Substitutions in a minibinder designed against the ribonuclease P protein component

The target is the ribonuclease P protein component from Gammaproteobacteria.

Target sequence: MTTEGFAKTSRLLNAKDYKQVFDNARLKVSTPELLFLAHPNQSDHARLGLVIAKKHVKLAVGRNRIKRVVRDSFRHHQSELAGLDIVVLARKGLATLDKQQLHHSCRQMWQQLQKRVEKQQRQAAQQRREANSCDQS

Starting binder: MLDFDFESLSEEERQAIASRFLEENGITLAPNDEFDEVDMDLEDDGAAAYIGTVRYDGRSYLAIFIFPYKENDEKRIEVLIYLFEEDEDE

Computed backbone of the complex, before any changes:
């Protein structure tokens, strides 16, 4: 089945996995309909968890459709998200997005996460260089 | 009655446990909010999960209560809390 491409190594599996992201989320990207929280993990691949309240998407068929679109989008960007544990949460209005709108939103949010990771990496490298320069003063 | 038998509890009983936890810790549900069942990707053994907006010390948090049906010998409610800005938001 096509959903078999979402292996256990690509998923947050239990409450403890989610708690790590919630407690330590340093990266946050949002739209009115979605919230993405991310936390660096200690591995070379990305993991995804989904949180969809029934009040935002009442029917199970709708929630399953959203999960499929988000998982498929994640799979296509997974190598670029390596090293992140990511939780995607539903917000008000999510049920009104069609498939094309949801794919577009996901793509934009993955790109924003990547930009923020790169920014943090550049800032960490700059701080290291500045510390070394201070030793010369 | 049985602390480790979360699966046999009704939804109302699970929500009452969550409400009691908030009360004991000085945390309140946001006005006009209530715990709502949430669909989470959890593997292994199953769980019931509930989400609500809570307030503590003048700030708003997202709270998720997870009632694991079975997890080794440790049958504990897991509570996930995330701070978000009150006025941002939508």
């Amino acid at each position: 089945m096509t959903t078999e491409g979402f292996a256990k190594t690509s998923r947050l599996l239990n409450a403890k996995d989610y708690k790590q992201v919630f407690d330590n989320a340093r990266l946050k990207v949002s739209t009115p309909e979605l919230l993405f929280l991310a936390h660096p993990n200690q591995s070379d691949h990305a993991r995804l968890g989904l949180v969809i309240a029934k009040k935002h998407v009442k029917l199970a068929v709708g929630r399953n459709r959203i999960k499929r679109v988000v998982r498929d989008s994640f799979r296509h960007h997974q190598s670029e998200l390596a090293g992140l544990d990511i939780v995607v949460l539903a917000r008000k209005g999510l049920a009104t997005l069609d498939k094309q709108q949801l794919h577009h939103s996901c793509r934009q949010m993955w790109q924003q996460l990547q930009k923020r990771v790169e920014k943090q990496q550049r800032q960490a490298a700059q701080q290291r260089r500045e510390a070394n320069s201070c030793d010369q003063s | 009655m049985l602390d480790f038998d979360f699966e046999s509890l009704s939804e109302e009983e699970r929500q009452a446990i969550a409400s009691r936890f908030l009360e004991e810790n000085g945390i309140t549900l946001a006005p006009n909010d209530e715990f709502d069942e949430v669909d989470m990707d959890l593997e292994d053994d199953g769980a019931a999960a509930y989400i609500g907006t809570v307030r503590y010390d003048g700030r708003s948090y997202l709270a998720i209560f997870i009632f694991p049906y079975k997890e080794n010998d440790e049958k504990r409610i897991e509570v996930l809390i995330y701070l978000f800005e009150e006025d941002e938001d939508e």

All structures and outcomes described here are predicted by computation, and none has been measured.

In trial 1, the prediction for L42R + E43D + I81D is a large loss of binding. Binder Leu42 originally rests against target Asn14 and Tyr18, and binder Glu43 pairs its backbone with target Leu13. The variant cannot be placed reliably on the target, so its contacts are unknown.

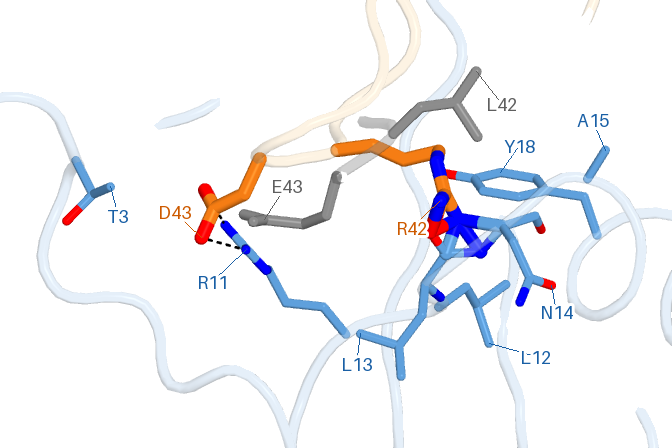
L42R and E43D near target Leu13, Asn14 and Tyr18, with old side chains gray, new ones orange and target residues blue. The close-ups each come from a single predicted structure, whose polar contacts are dashed; some don't hold up in repeat predictions, and the text doesn't count them.

With D39S + V79A + L80M in trial 2, the binder is expected to bind much less well. Again no dependable complex emerges. Serine cannot form the salt bridges from binder Asp39 to target Arg63 and Lys67, a plausible cause, although the substitutions are not separated.

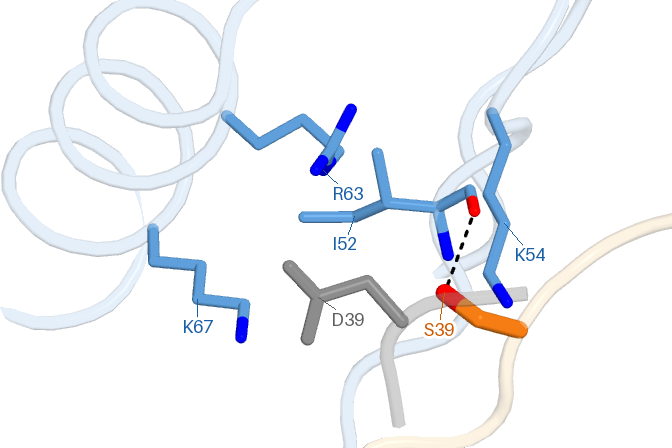
D39S beside target Arg63 and Lys67.

For trial 3, M40W + E43Y + D89E, predicted association is disfavored relative to the running best. Binder Trp40 and Tyr43 keep their predecessors' contacts, and Tyr43 also reaches target Lys8. However, the binder shifts, perhaps to accommodate the rings, and its Asp41 loses a salt bridge to target Lys67.

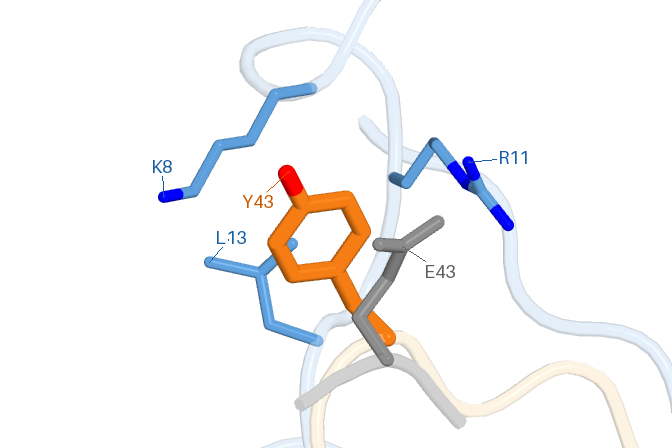
E43Y beside target Lys8 and Leu13.

According to the model, D41T + E74K + E78K + V79A in trial 4 sharply decreases binding. No credible binding arrangement is found. Threonine cannot replace the salt bridges from binder Asp41 to target Lys67 and Arg71, and the added lysines may be repelled by this basic target.

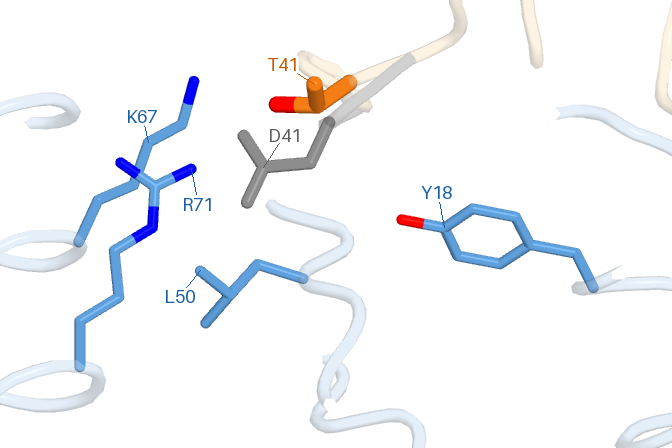
D41T among target Tyr18, Leu50, Lys67 and Arg71.

Trial 5, L42A + D44E + I51V, is predicted to be, in a word, worse. Binder Ala42 still touches target Asn14 but no longer Tyr18, while binder Val51 meets target Leu89. The binder moves, and its Asp36 loses a hydrogen bond to the target Lys54 backbone, so the cost may lie away from the substituted sites.

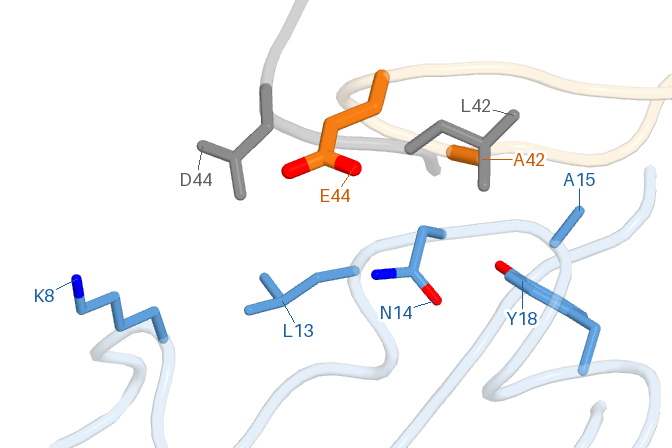
L42A and D44E near target Leu13, Asn14 and Tyr18.

For I66M + P68M + D87E in trial 6, the computed effect on binding is favorable. Binder residue 66 trades target Ala15 for Lys19 and Phe22, while Met68 reaches Ala15 and Lys19, where proline had no lasting contact. The flexible methionines probably cover this target helix more fully. Binder Tyr82 also gains a hydrogen bond to target Asp23. This variant becomes the running best.

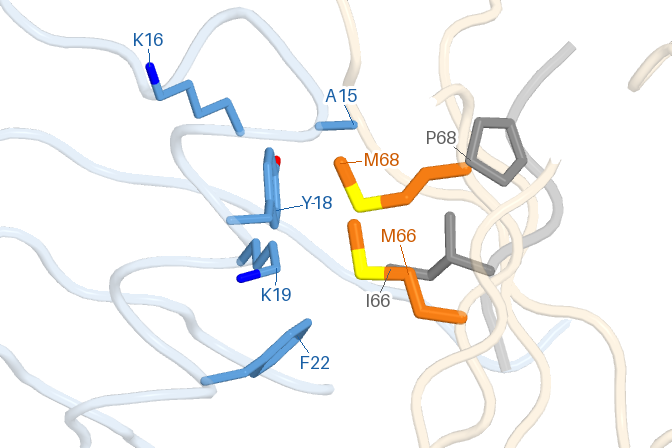
I66M and P68M near target Ala15, Lys19 and Phe22, with the old binder overlaid on the new pose.

In trial 7, the prediction for G52A + F84Y + D89N is a gain. Binder Tyr84 keeps phenylalanine's contact with target Leu37 and now hydrogen bonds to the target Phe22 backbone. Its hydroxyl is the likeliest contributor, since the other substituted residues stay off the interface. All three substitutions are carried forward.

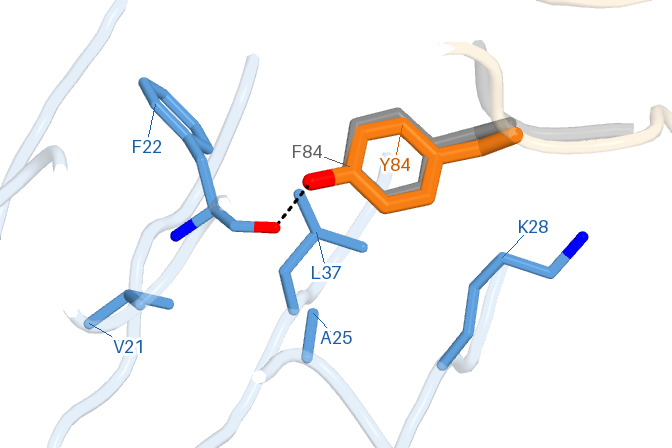
F84Y beside target Phe22 and Leu37.

With V38I + L42T + Y82H in trial 8, the binder is expected to bind far more weakly. Binder Ile38 touches target Val51 and Ile52 but loses Ala53, and binder Asp36 loses its hydrogen bond to the target Lys54 backbone. Extra bulk may disturb these paired strands. Binder Thr42 and His82 preserve the earlier contacts.

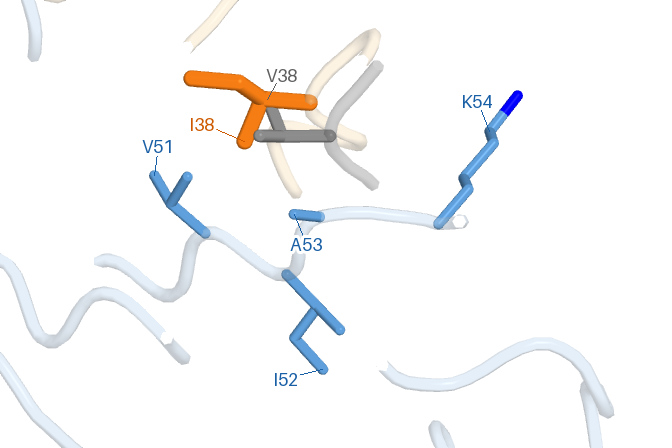
V38I against target Val51, Ile52 and Ala53.

For trial 9, V38T + L80N + Y82S + E87P, predicted association is less favorable than for the running best. Binder Thr38 retains valine's contacts but brings a hydroxyl to a nonpolar patch. Binder Ser82 only grazes target Phe22 and Asp23, giving up tyrosine's ring and hydrogen bond. Either change could be responsible.

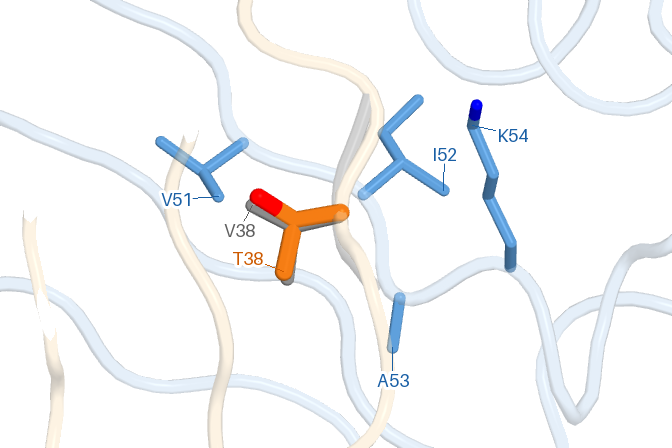
V38T against target Val51, Ile52 and Ala53.

According to the model, E37R + D41H + E85L in trial 10 decreases binding. Binder Arg37 loses glutamate's backbone pairing and salt bridge with target Lys54, probably through charge repulsion. Binder His41 hydrogen bonds to target Lys67 but gives up Tyr18, Leu50 and Arg71, and binder Leu85 disengages from target Lys28.

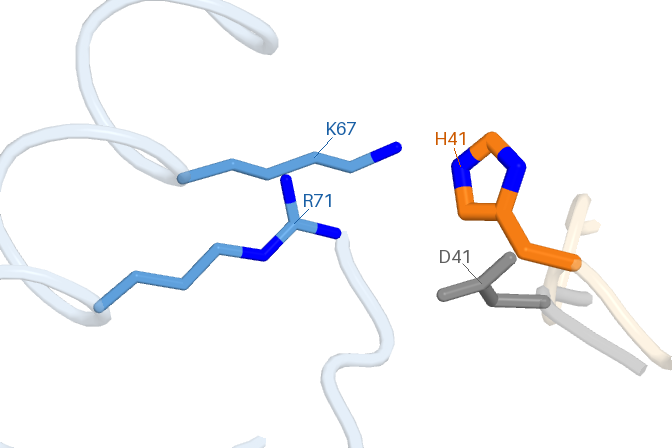
D41H near target Lys67 and Arg71, with the old binder overlaid on the new pose.

Trial 11, M40Y + E71Q + Y82F + E87D, is predicted to be much worse. Binder Tyr40 keeps methionine's contacts with target Tyr18 and Val51. Binder Phe82, lacking a hydroxyl, cannot hydrogen bond to target Asp23, and binder Gln71 forfeits a salt bridge to target Lys16. These polar losses may add up.

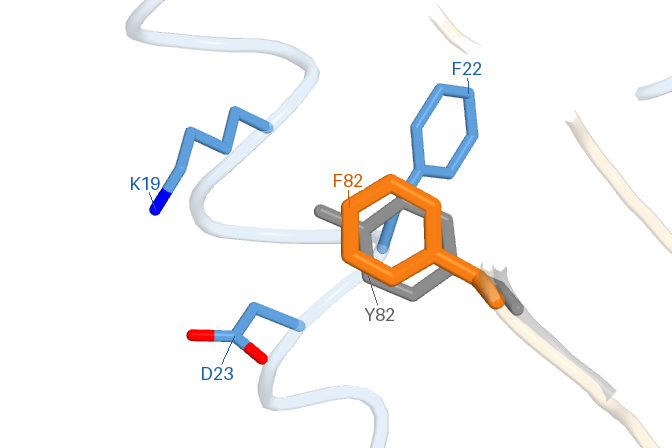
Y82F beside target Lys19, Phe22 and Asp23.

For A48I + A49G + L80N in trial 12, the computed effect on binding is roughly neutral. Binder residues 48 and 49 remain off the interface, and Asn80 touches target Lys19 as leucine does, suggesting that this position need not be hydrophobic. The running best is unchanged.

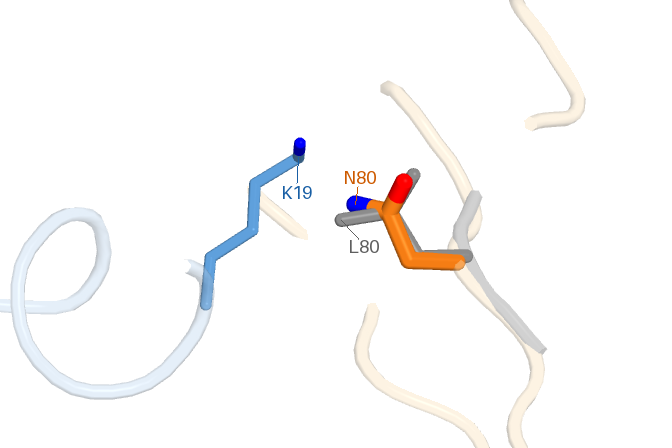
L80N beside target Lys19.

In trial 13, the prediction for E34D + M66L + Y82S is a loss. The shorter binder Asp34 loses the salt bridge to target Lys55, and branched Leu66 exchanges target Ala15 and Phe22 for Lys19. Binder Ser82 bonds to the target Phe22 backbone instead of Asp23. Reduced reach may be the shared problem.

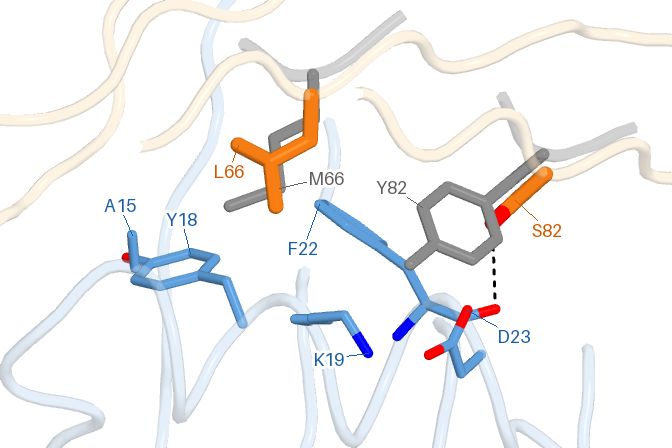
M66L and Y82S near target Ala15, Lys19, Phe22 and Asp23.

With E43L + M68N + Y84I + E85D in trial 14, the binder is expected to bind much less well. It shifts, and its residues 43, 68 and 84 all disengage, losing target Leu13, Ala15 and Lys19, and Phe22 and Leu37, respectively. A new salt bridge from binder Asp85 to target Lys28 apparently cannot compensate.

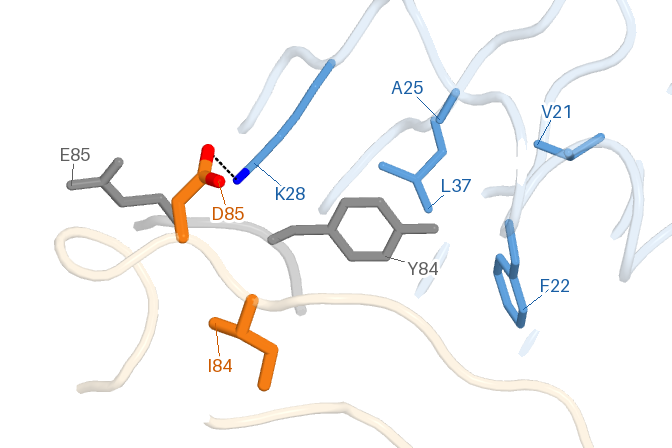
Y84I and E85D near target Phe22, Lys28 and Leu37.

For trial 15, I51T + M68Y + E85K + E86S, predicted association is strongly disfavored. Binder Thr51 leaves target Leu89, and Tyr68 keeps target Lys19 but not Ala15. Removing the binder's glutamates costs a hydrogen bond to target Lys28 and a salt bridge to Arg91. Binder Asp41 also parts from target Tyr18 and Leu50, suggesting wider disruption.

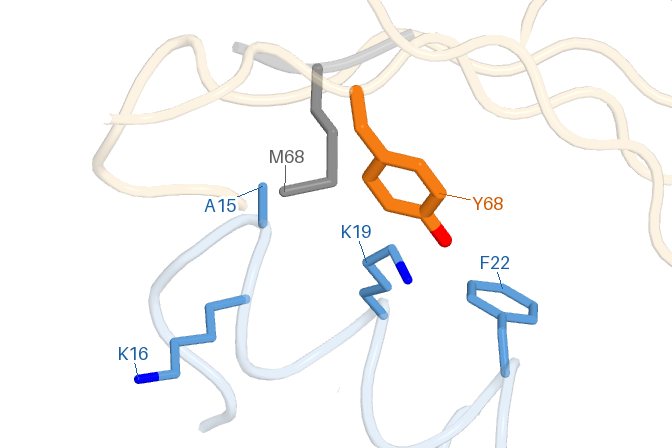
M68Y near target Ala15 and Lys19.

According to the model, E34S + M40R + G46A in trial 16 greatly decreases binding. Binder Arg40 abandons target Tyr18 and Val51, a patch probably ill suited to a charge, and nearby binder Glu37 loses its backbone pairing with target Lys54. Binder Ser34 cannot form the salt bridge to target Lys55.

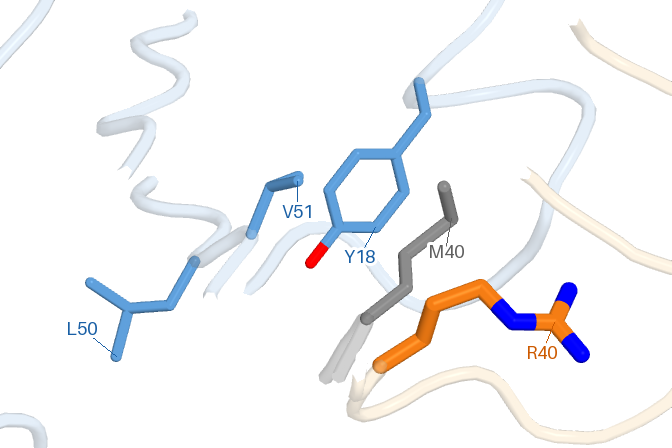
M40R near target Tyr18, Leu50 and Val51.

Trial 17, A18M + L42G + L80P + Y82W, is predicted to be better. Binder Trp82 retains target Phe22 and the hydrogen bond to Asp23, and its larger ring also reaches Lys19, which Pro80 still touches. Binder Gly42 gives up target Asn14 and Tyr18, but binder Asp45 now engages target Asn14 and the Ala15 backbone, perhaps because glycine frees the loop. Binder Met18 stays off the interface. The set is retained, though no member is tested alone.

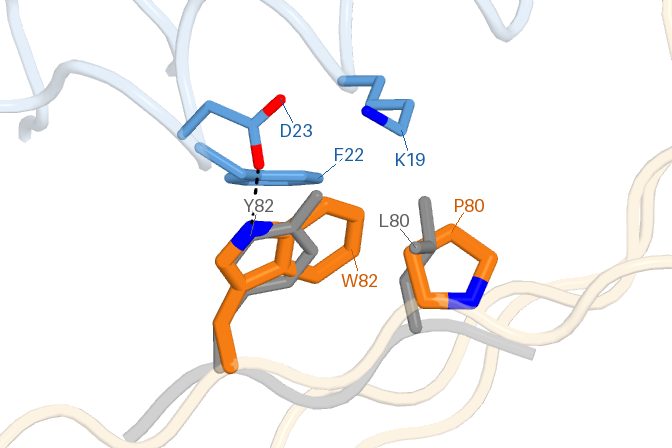
Y82W and L80P beside target Lys19, Phe22 and Asp23.

The overall best design combines trials 6, 7 and 17 and is predicted to bind far better than the starting binder, with a confidently modelled interface.

Final binder: MLDFDFESLSEEERQAIMSRFLEENGITLAPNDEFDEVDMDGEDDGAAAYIATVRYDGRSYLAIFMFMYKENDEKRIEVPIWLYEEEENE

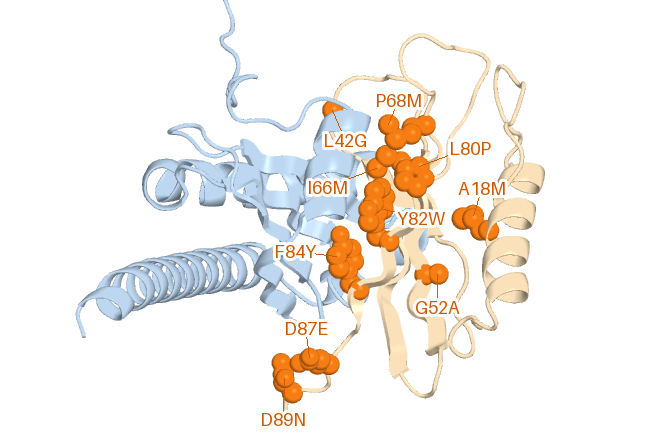
The final complex, with the target pale blue, the binder pale orange and side chains that differ from the start as orange spheres.

The predictions favor an acidic binder strand and flanking loops paired with target residues 50 to 54. Binder Glu34, Glu37, Asp39 and Asp41 complement target Lys55, Lys54, Arg63, Lys67 and Arg71. Between them, binder Val38 and Met40 supply moderately sized nonpolar side chains. Beyond the strand, binder Glu43 pairs with the target Leu13 backbone, while Glu85 and Glu86 engage target Lys28 and Arg91.

Against the target helix bearing Ala15, Lys19, Phe22 and Asp23, the predictions favor flexible methionines at binder positions 66 and 68, and large aromatics able to donate hydrogen bonds, Trp82 and Tyr84. Position 80 appears tolerant, and position 42 can do without a side chain. The changes to avoid are removing or reversing the interface's negative charges, adding bulk or polarity at 38 and 40, and shrinking or removing the hydrogen-bonding rings at 82 and 84. Because every trial combines substitutions, these preferences for individual positions remain inferences.